The starting design was a 65-residue minibinder modelled against a bacterial TfoX/Sxy family protein.

Target sequence: MDRARIEELFAPFTAVSVKRMFSGHGVYVDGLFFAIEAGGEIYLKADRHSAPQFQAAGCRPFTYQGKDRPITISYWSLPDCALEDDDELIRWAKLAVEAALRAGEKNRSRPSESPRRQEAGGRRQRSLTRR

Starting binder: QEERIDEDEMVAIFRFFFPGSGKVTKETIRRVIRRVLENKDSITYEEFNDNFDDIMDALWEVAEQ

A model of the two together, with the target as the first chain:
């Protein structure tokens, strides 16, 4: 599936950015990675909160056949109804974005940079305060 | 049952997604994985999926250089 088709598919939801990969495309909204296109199929990000809905809809997780075993990643196929119904496309895409946001929140709790550049002026900053 | 994934398995998955002719080499993928996962030798499936997007984003930044 080429970039233009991916952009058209998600248009009812929002404008997306598409980055080409070796075996497909990555799909982004506002810098947030939420979907993969591979082999002409769309896979939406899921997590433990949303995966049961994908499973109940008969969707399958993306599976890479490793050397010794299959390995799944938490991206599930787009339900067929979403290909034919814009309201369904919007609903499932929102689930994917919500899962991506939850994953980002877990990772942002890890400090990436030192936080406190305060002047050592003898005043202890009580973090309260005001802001 | 403990589902764990090792570094070589992770490298293979990311090589599947990234261009074979770009700056994203197997060595680059391994380096990014080690940085994001803080040099853990193996991780649980849940840990892998929690960090998958960060690894993809870091690799994509390399690919765009």
């Amino acid at each position: 599936m080429d970039r233009a088709r991916i952009e058209e598919l998600f248009a009812p939801f929002t404008a997306v950015s598409v980055k080409r990969m070796f075996s497909g495309h990555g799909v982004y909204v506002d810098g947030l990675f939420f979907a993969i296109e591979a082999g002409g199929e769309i896979y939406l990000k899921a997590d433990r909160h949303s995966a049961p809905q994908f499973q109940a809809a008969g969707c399958r997780p993306f599976t890479y056949q490793g050397k010794d075993r299959p390995i799944t990643i938490s991206y599930w196929s787009l339900p067929d109804c979403a290909l034919e119904d814009d309201d369904e496309l919007i609903r499932w895409a929102k689930l994917a974005v919500e899962a991506a946001l939850r994953a980002g929140e877990k990772n942002r709790s890890r400090p990436s940079e030192s936080p406190r550049r305060q002047e050592a002026g003898g005043r202890r900053q009580r973090s309260l305060t005001r802001r | 049952q403990e589902e764990r994934i090792d570094e070589d398995e992770m490298v293979a998955i990311f090589r599947f997604f990234f261009p074979g002719s770009g700056k994203v080499t197997k060595e680059t993928i391994r380096r990014v994985i080690r940085r994001v996962l803080e040099n853990k030798d193996s991780i649980t499936y849940e840990e892998f999926n929690d960090n998958f997007d960060d690894i993809m984003d870091a690799l994509w930044e390399v690919a765009e250089q």

Two binder helices did most of the touching. On helix 1, Ile13, Phe16 and Phe17 lay against a largely nonpolar target surface that included Met21, Phe62, Tyr64 and Ile71. Helix 3 set Phe52, Met56 and Trp60 on the target's strands, while its Asp50, Asp53 and Glu64 paired with target lysines.

All structures and outcomes here came from computational prediction, not from an assay. Each mutant was compared with its parent, the best design up to that point.

## Mutant 1: Asp50Ile/Glu64Gln

As a result of Asp50Ile/Glu64Gln, much predicted affinity was lost. In the parent, Asp50 and Glu64 formed salt bridges with target Lys106 and Lys19, respectively. Removing both charges plausibly did the harm, but the mutant could not be placed reliably, and neither mutation was tested alone.

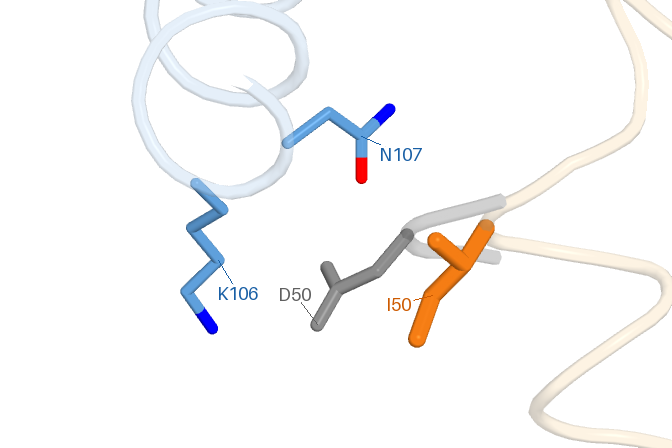
Asp50Ile, with the old side chain in gray, the new one in orange, and target Lys106 and Asn107 in blue. These views use one predicted model apiece and draw its polar contacts as dashes; the discussion ignores those that don't recur across predictions.

## Mutant 2: Ala12Gly/Trp60Phe

The predicted effect of Ala12Gly/Trp60Phe was much stronger binding, and this mutant became the parent. Ala12 had rested against target Tyr64, whereas Gly12 made a backbone hydrogen bond to it. Trp60 had lain on target Lys19 and Arg20; in a shifted pose, Phe60 met Lys19, Met21, Gly26 and Tyr28. Smaller side chains may have let the binder seat better, though the credit could not be divided.

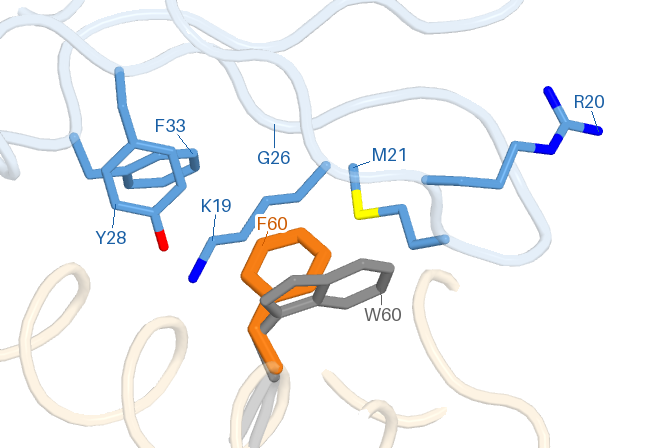
Trp60Phe near target Lys19, Met21 and Tyr28, with the old binder laid onto the new pose.

## Mutant 3: Glu38Arg/Asp53Tyr

Under Glu38Arg/Asp53Tyr, computed affinity moved sharply downward. Glu38 had no stable partner, and Arg38 gained a salt bridge with target Glu113. Tyr53, however, gave up the aspartate's salt bridge with target Lys45 and hydrogen bond to Tyr75, staying on Phe33 and reaching Ala103 and Gly104.

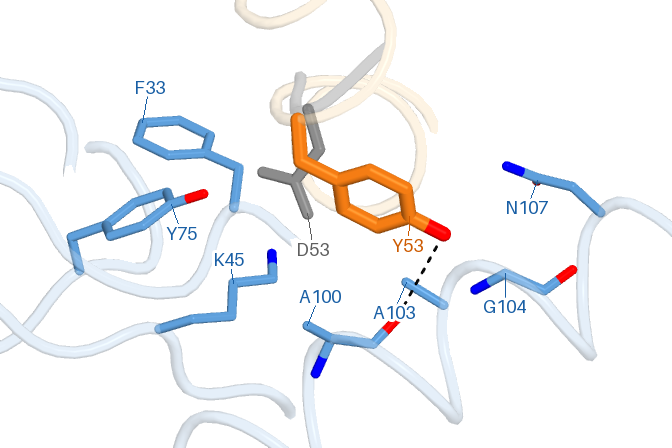
Asp53Tyr among target Phe33, Lys45, Tyr75, Ala103 and Gly104.

## Mutant 4: Asp53Tyr

With only Asp53Tyr present, the binder's hold was predicted to loosen greatly, so this mutation sufficed for a large loss. The pose shifted, and of the aspartate's target partners the tyrosine kept just Phe33. Either the missing polar contacts or the ring's bulk could have explained this result by itself.

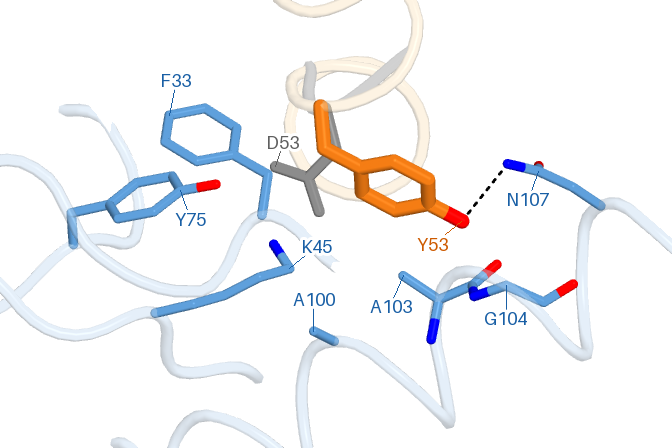
Asp53Tyr beside target Phe33, Lys45 and Tyr75.

## Mutant 5: Phe60Leu

With the parent as the baseline, Phe60Leu lowered predicted affinity. Leucine still touched target Lys19, Met21 and Tyr28, but traded Gly26 for Phe33 as the binder moved. Both side chains are hydrophobic, so the site probably preferred the shape of a flat ring.

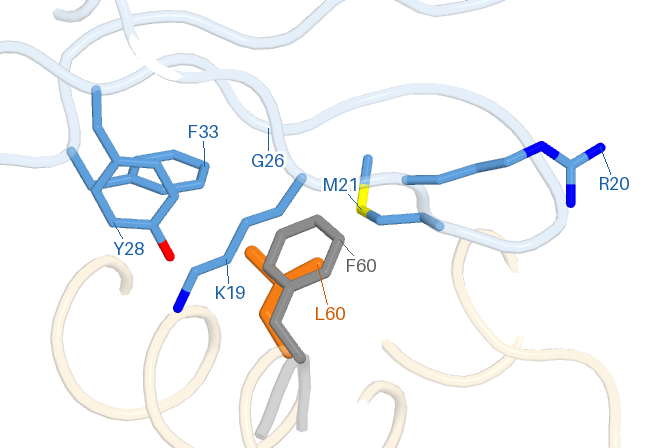
Phe60Leu among target Lys19, Met21, Gly26, Tyr28 and Phe33.

## Mutant 6: Asp8Gln/Glu38Asn

As a result of Asp8Gln/Glu38Asn, a great deal of modelled affinity was lost. Neither position touched the target consistently, before or after. Two negative charges disappeared and the pose changed, but direct contacts did not explain the loss.

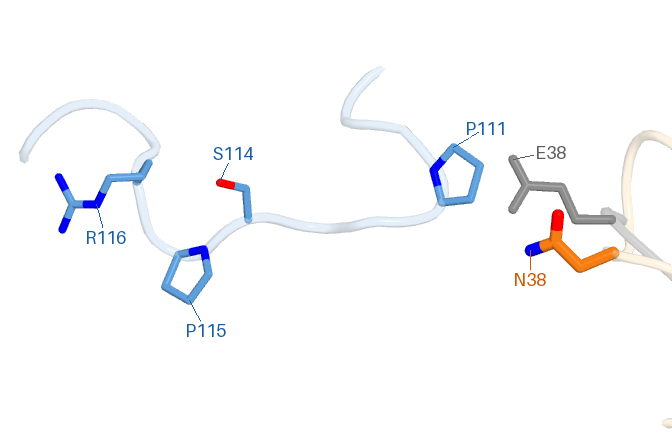
Glu38Asn with target Pro111, Ser114, Pro115 and Arg116.

## Mutant 7: Phe17Leu

The expected effect of Phe17Leu was far weaker binding. Phe17 had nestled against target Met21, Ile36 and Phe62, with a backbone hydrogen bond to Phe22. Leu17 retained only Phe62, and the binder shifted. The ring apparently spanned a hydrophobic patch that leucine could not cover.

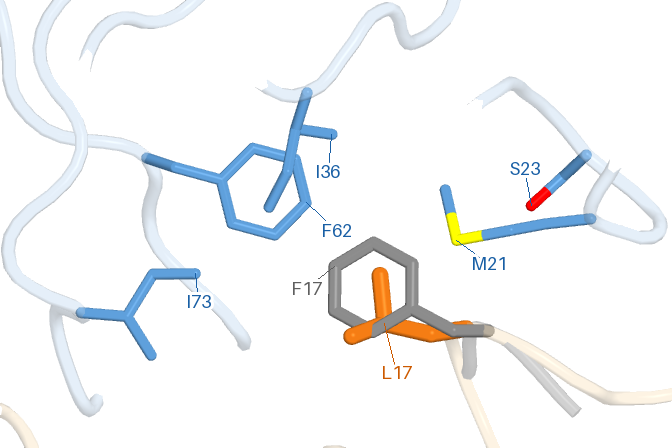
Phe17Leu among target Met21, Ile36, Phe62 and Ile73.

## Mutant 8: Asp41Trp

Under Asp41Trp, predicted affinity hardly moved, and the parent was kept. This binder loop position had no lasting target contact with either side chain, so the added hydrophobic surface presumably went unused.

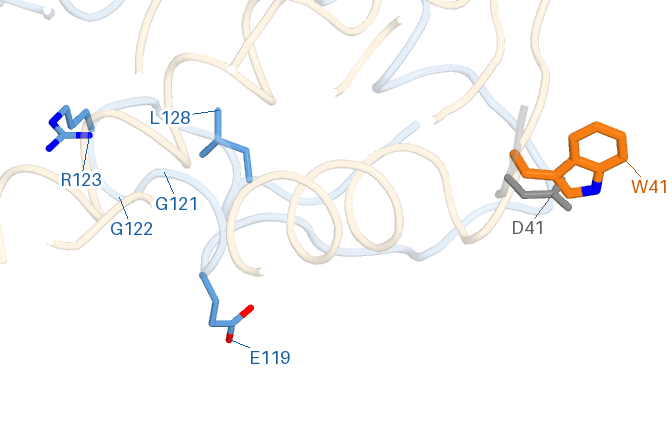
Asp41Trp with target Glu119, Arg123 and Leu128.

## Mutant 9: Lys40Gln

Once Lys40Gln was present, the binder's modelled hold loosened greatly. Neither side chain engaged the target steadily from this loop. The pose shifted and binder Phe16 lost its packing against target Ser23, but the contacts did not reveal why.

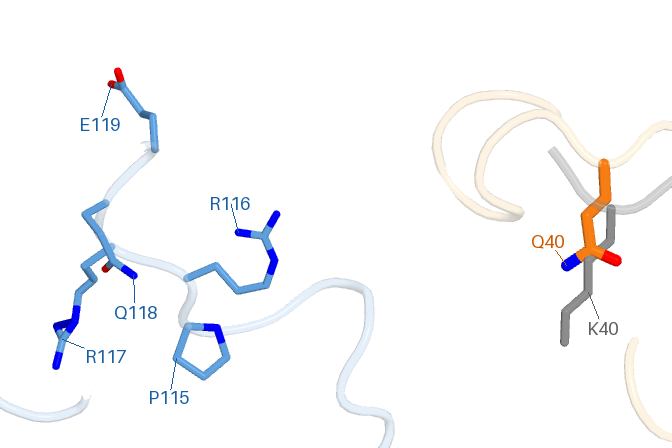
Lys40Gln with target Pro115 through Glu119.

## Mutant 10: Phe52His/Asp53Asn

Relative to the parent, Phe52His/Asp53Asn greatly lowered predicted affinity. Phe52 had sat among target Phe33, Ile36, Ile73 and Tyr75; the more polar histidine hydrogen-bonded to Tyr75 but let go of Phe33 and Ile36. Asn53 replaced the salt bridge to target Lys45 with a hydrogen bond. Poorer hydrophobic packing was a plausible cause, although the mutations were not separated.

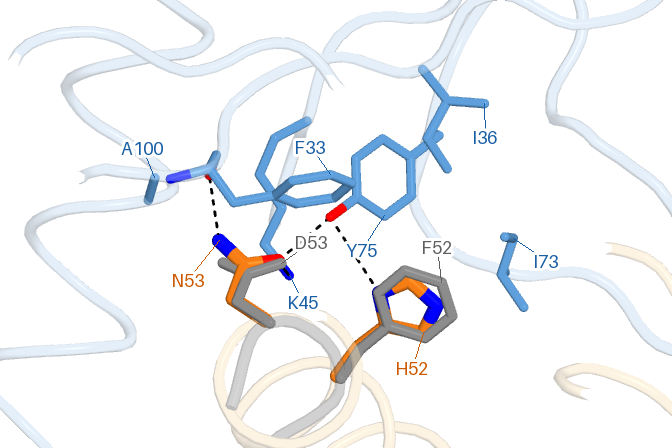
Phe52His/Asp53Asn among target Phe33, Ile36, Lys45, Ile73 and Tyr75.

## Mutant 11: Pro19Lys/Ser21Glu

As a result of Pro19Lys/Ser21Glu, predicted affinity was gained, and both mutations were carried forward. Lys19 leaned on target Phe22 as proline had, while Glu21 grazed target Met21 and Phe22 where serine had made no regular contact. Nearby, binder Phe17 gained a backbone hydrogen bond with target Ser23 and packing against Ile73. The altered loop may have helped the end of helix 1 settle, through either mutation or both.

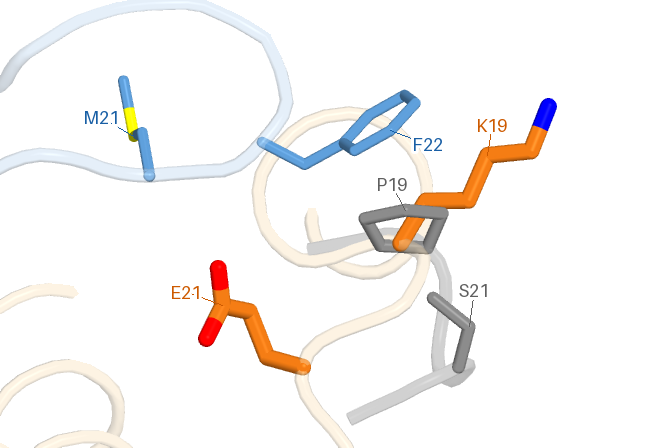
Pro19Lys/Ser21Glu beside target Met21 and Phe22.

## Mutant 12: Arg4Val/Gly12Leu

The computed effect of Arg4Val/Gly12Leu was much weaker binding. In the parent, Arg4 and Gly12 made backbone hydrogen bonds to target Arg69 and Tyr64, respectively. Leucine might have crowded Tyr64, but the mutant had no trustworthy pose, and the valine could also have been responsible.

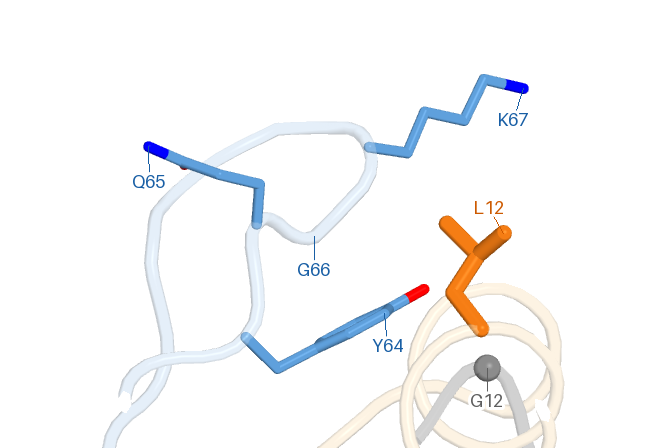
Gly12Leu near target Tyr64 through Lys67, with the mutant laid onto the parent's pose.

## Mutant 13: Asp53Gly

Under Asp53Gly, predicted affinity moved upward, making this the new parent. Glycine surrendered the salt bridge with target Lys45 and only brushed Phe33 and Tyr75, while binder Asn51 gained a hydrogen bond to target Asn107. The bridge was therefore dispensable, which suggested that tyrosine's problem here had been bulk. A salt bridge need not repay the cost of stripping water from its charges.

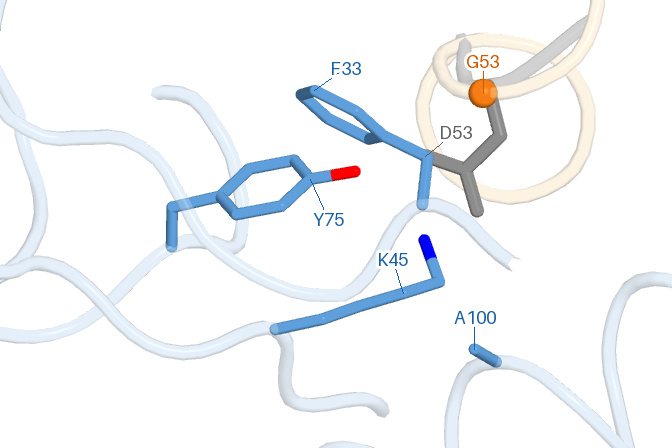
Asp53Gly beside target Phe33, Lys45 and Tyr75.

## Mutant 14: Asn49Asp

With Asn49Asp present, the binder's grip was predicted to hold about steady, and the parent stayed. The similarly shaped aspartate kept this helix 3 position's hydrogen bonds to target Lys45 and Ser74. Both involved backbone atoms, perhaps explaining why the added charge mattered little.

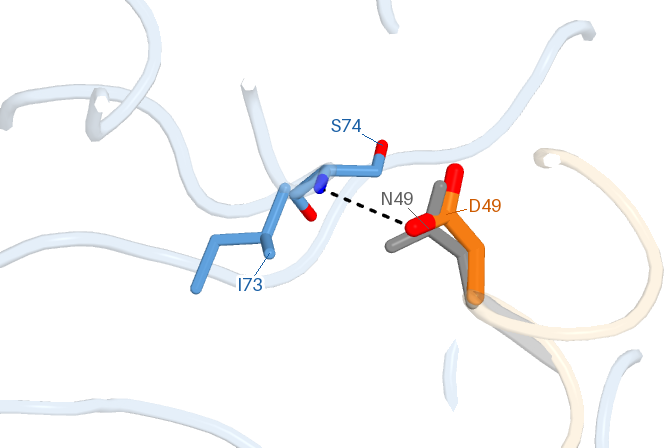
Asn49Asp beside target Ile73 and Ser74.

## Mutant 15: Glu9Asp

Compared with the parent, Glu9Asp kept computed affinity near baseline and was not adopted. The shorter acid on helix 1 stayed against target Ile71 but switched its salt bridge from target Arg69 to Lys67. Binder Asp6 also paired with Lys67, while Gly12 lost its bond to target Tyr64. These exchanges seemed to cancel.

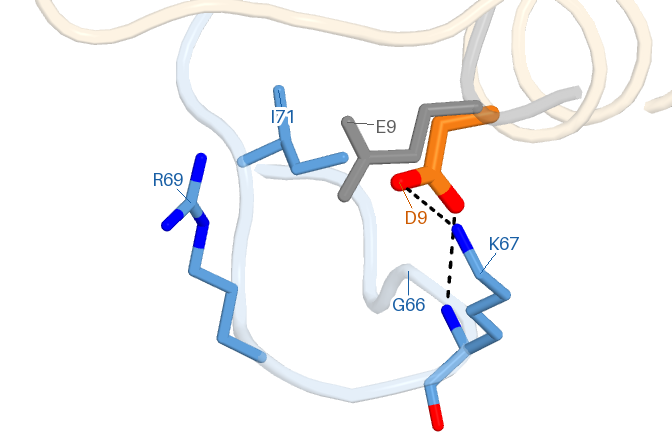
Glu9Asp near target Lys67, Arg69 and Ile71.

## Mutant 16: Glu21Lys

As a result of Glu21Lys, predicted affinity was neither appreciably gained nor lost, and the parent was retained. In that parent, Glu21 formed a salt bridge with target Arg20, whereas Lys21 merely skimmed target Phe22. Tolerance of the reversed charge implied that this loop bridge contributed little.

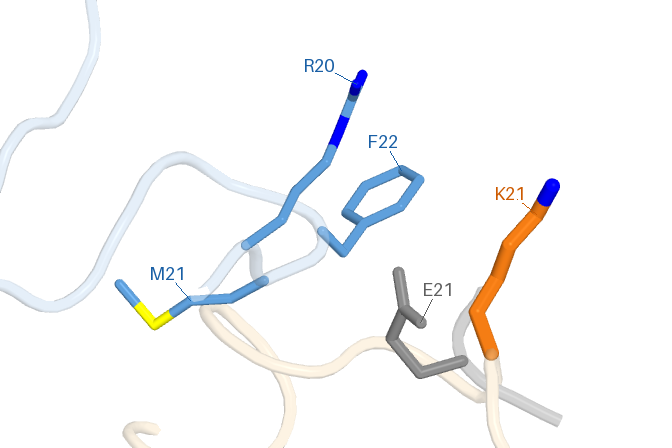
Glu21Lys beside target Arg20, Met21 and Phe22.

## The resulting design

The best design was mutant 13, carrying Ala12Gly/Pro19Lys/Ser21Glu/Asp53Gly/Trp60Phe. It had a confidently modelled interface and was predicted to bind far better than the start.

Final binder: QEERIDEDEMVGIFRFFFKGEGKVTKETIRRVIRRVLENKDSITYEEFNDNFGDIMDALFEVAEQ

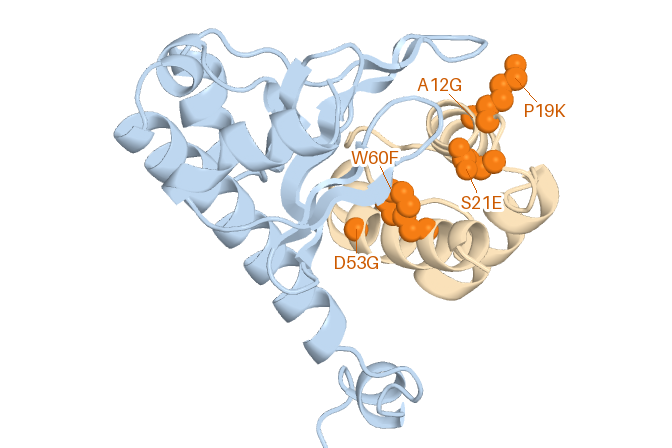
The whole final complex, with the target in pale blue, the binder in pale orange and side chains that differ from the start as orange spheres.

The predictions favored an interface carried by aromatic binder residues: Phe17 on target Met21, Ile36 and Phe62; Phe52 on target Phe33, Ile36, Ile73 and Tyr75; and Phe60 on target Lys19, Met21 and Tyr28. They also favored glycine at binder position 53 and, on evidence from paired mutations only, glycine at 12, the altered loop at 19 and 21, and acids at 50 and 64 facing target lysines.

The changes they disfavored were leucine at binder position 17 or 60, bulk at 53 and, less certainly, bulk at 12 or a polar ring at 52. Binder positions 9, 21, 41 and 49 tolerated the single mutations tried. Lack of contact was no guarantee of such freedom, however: the predictions strongly favored keeping the binder's Lys40, and disfavored neutralizing its Asp8 and Glu38 together.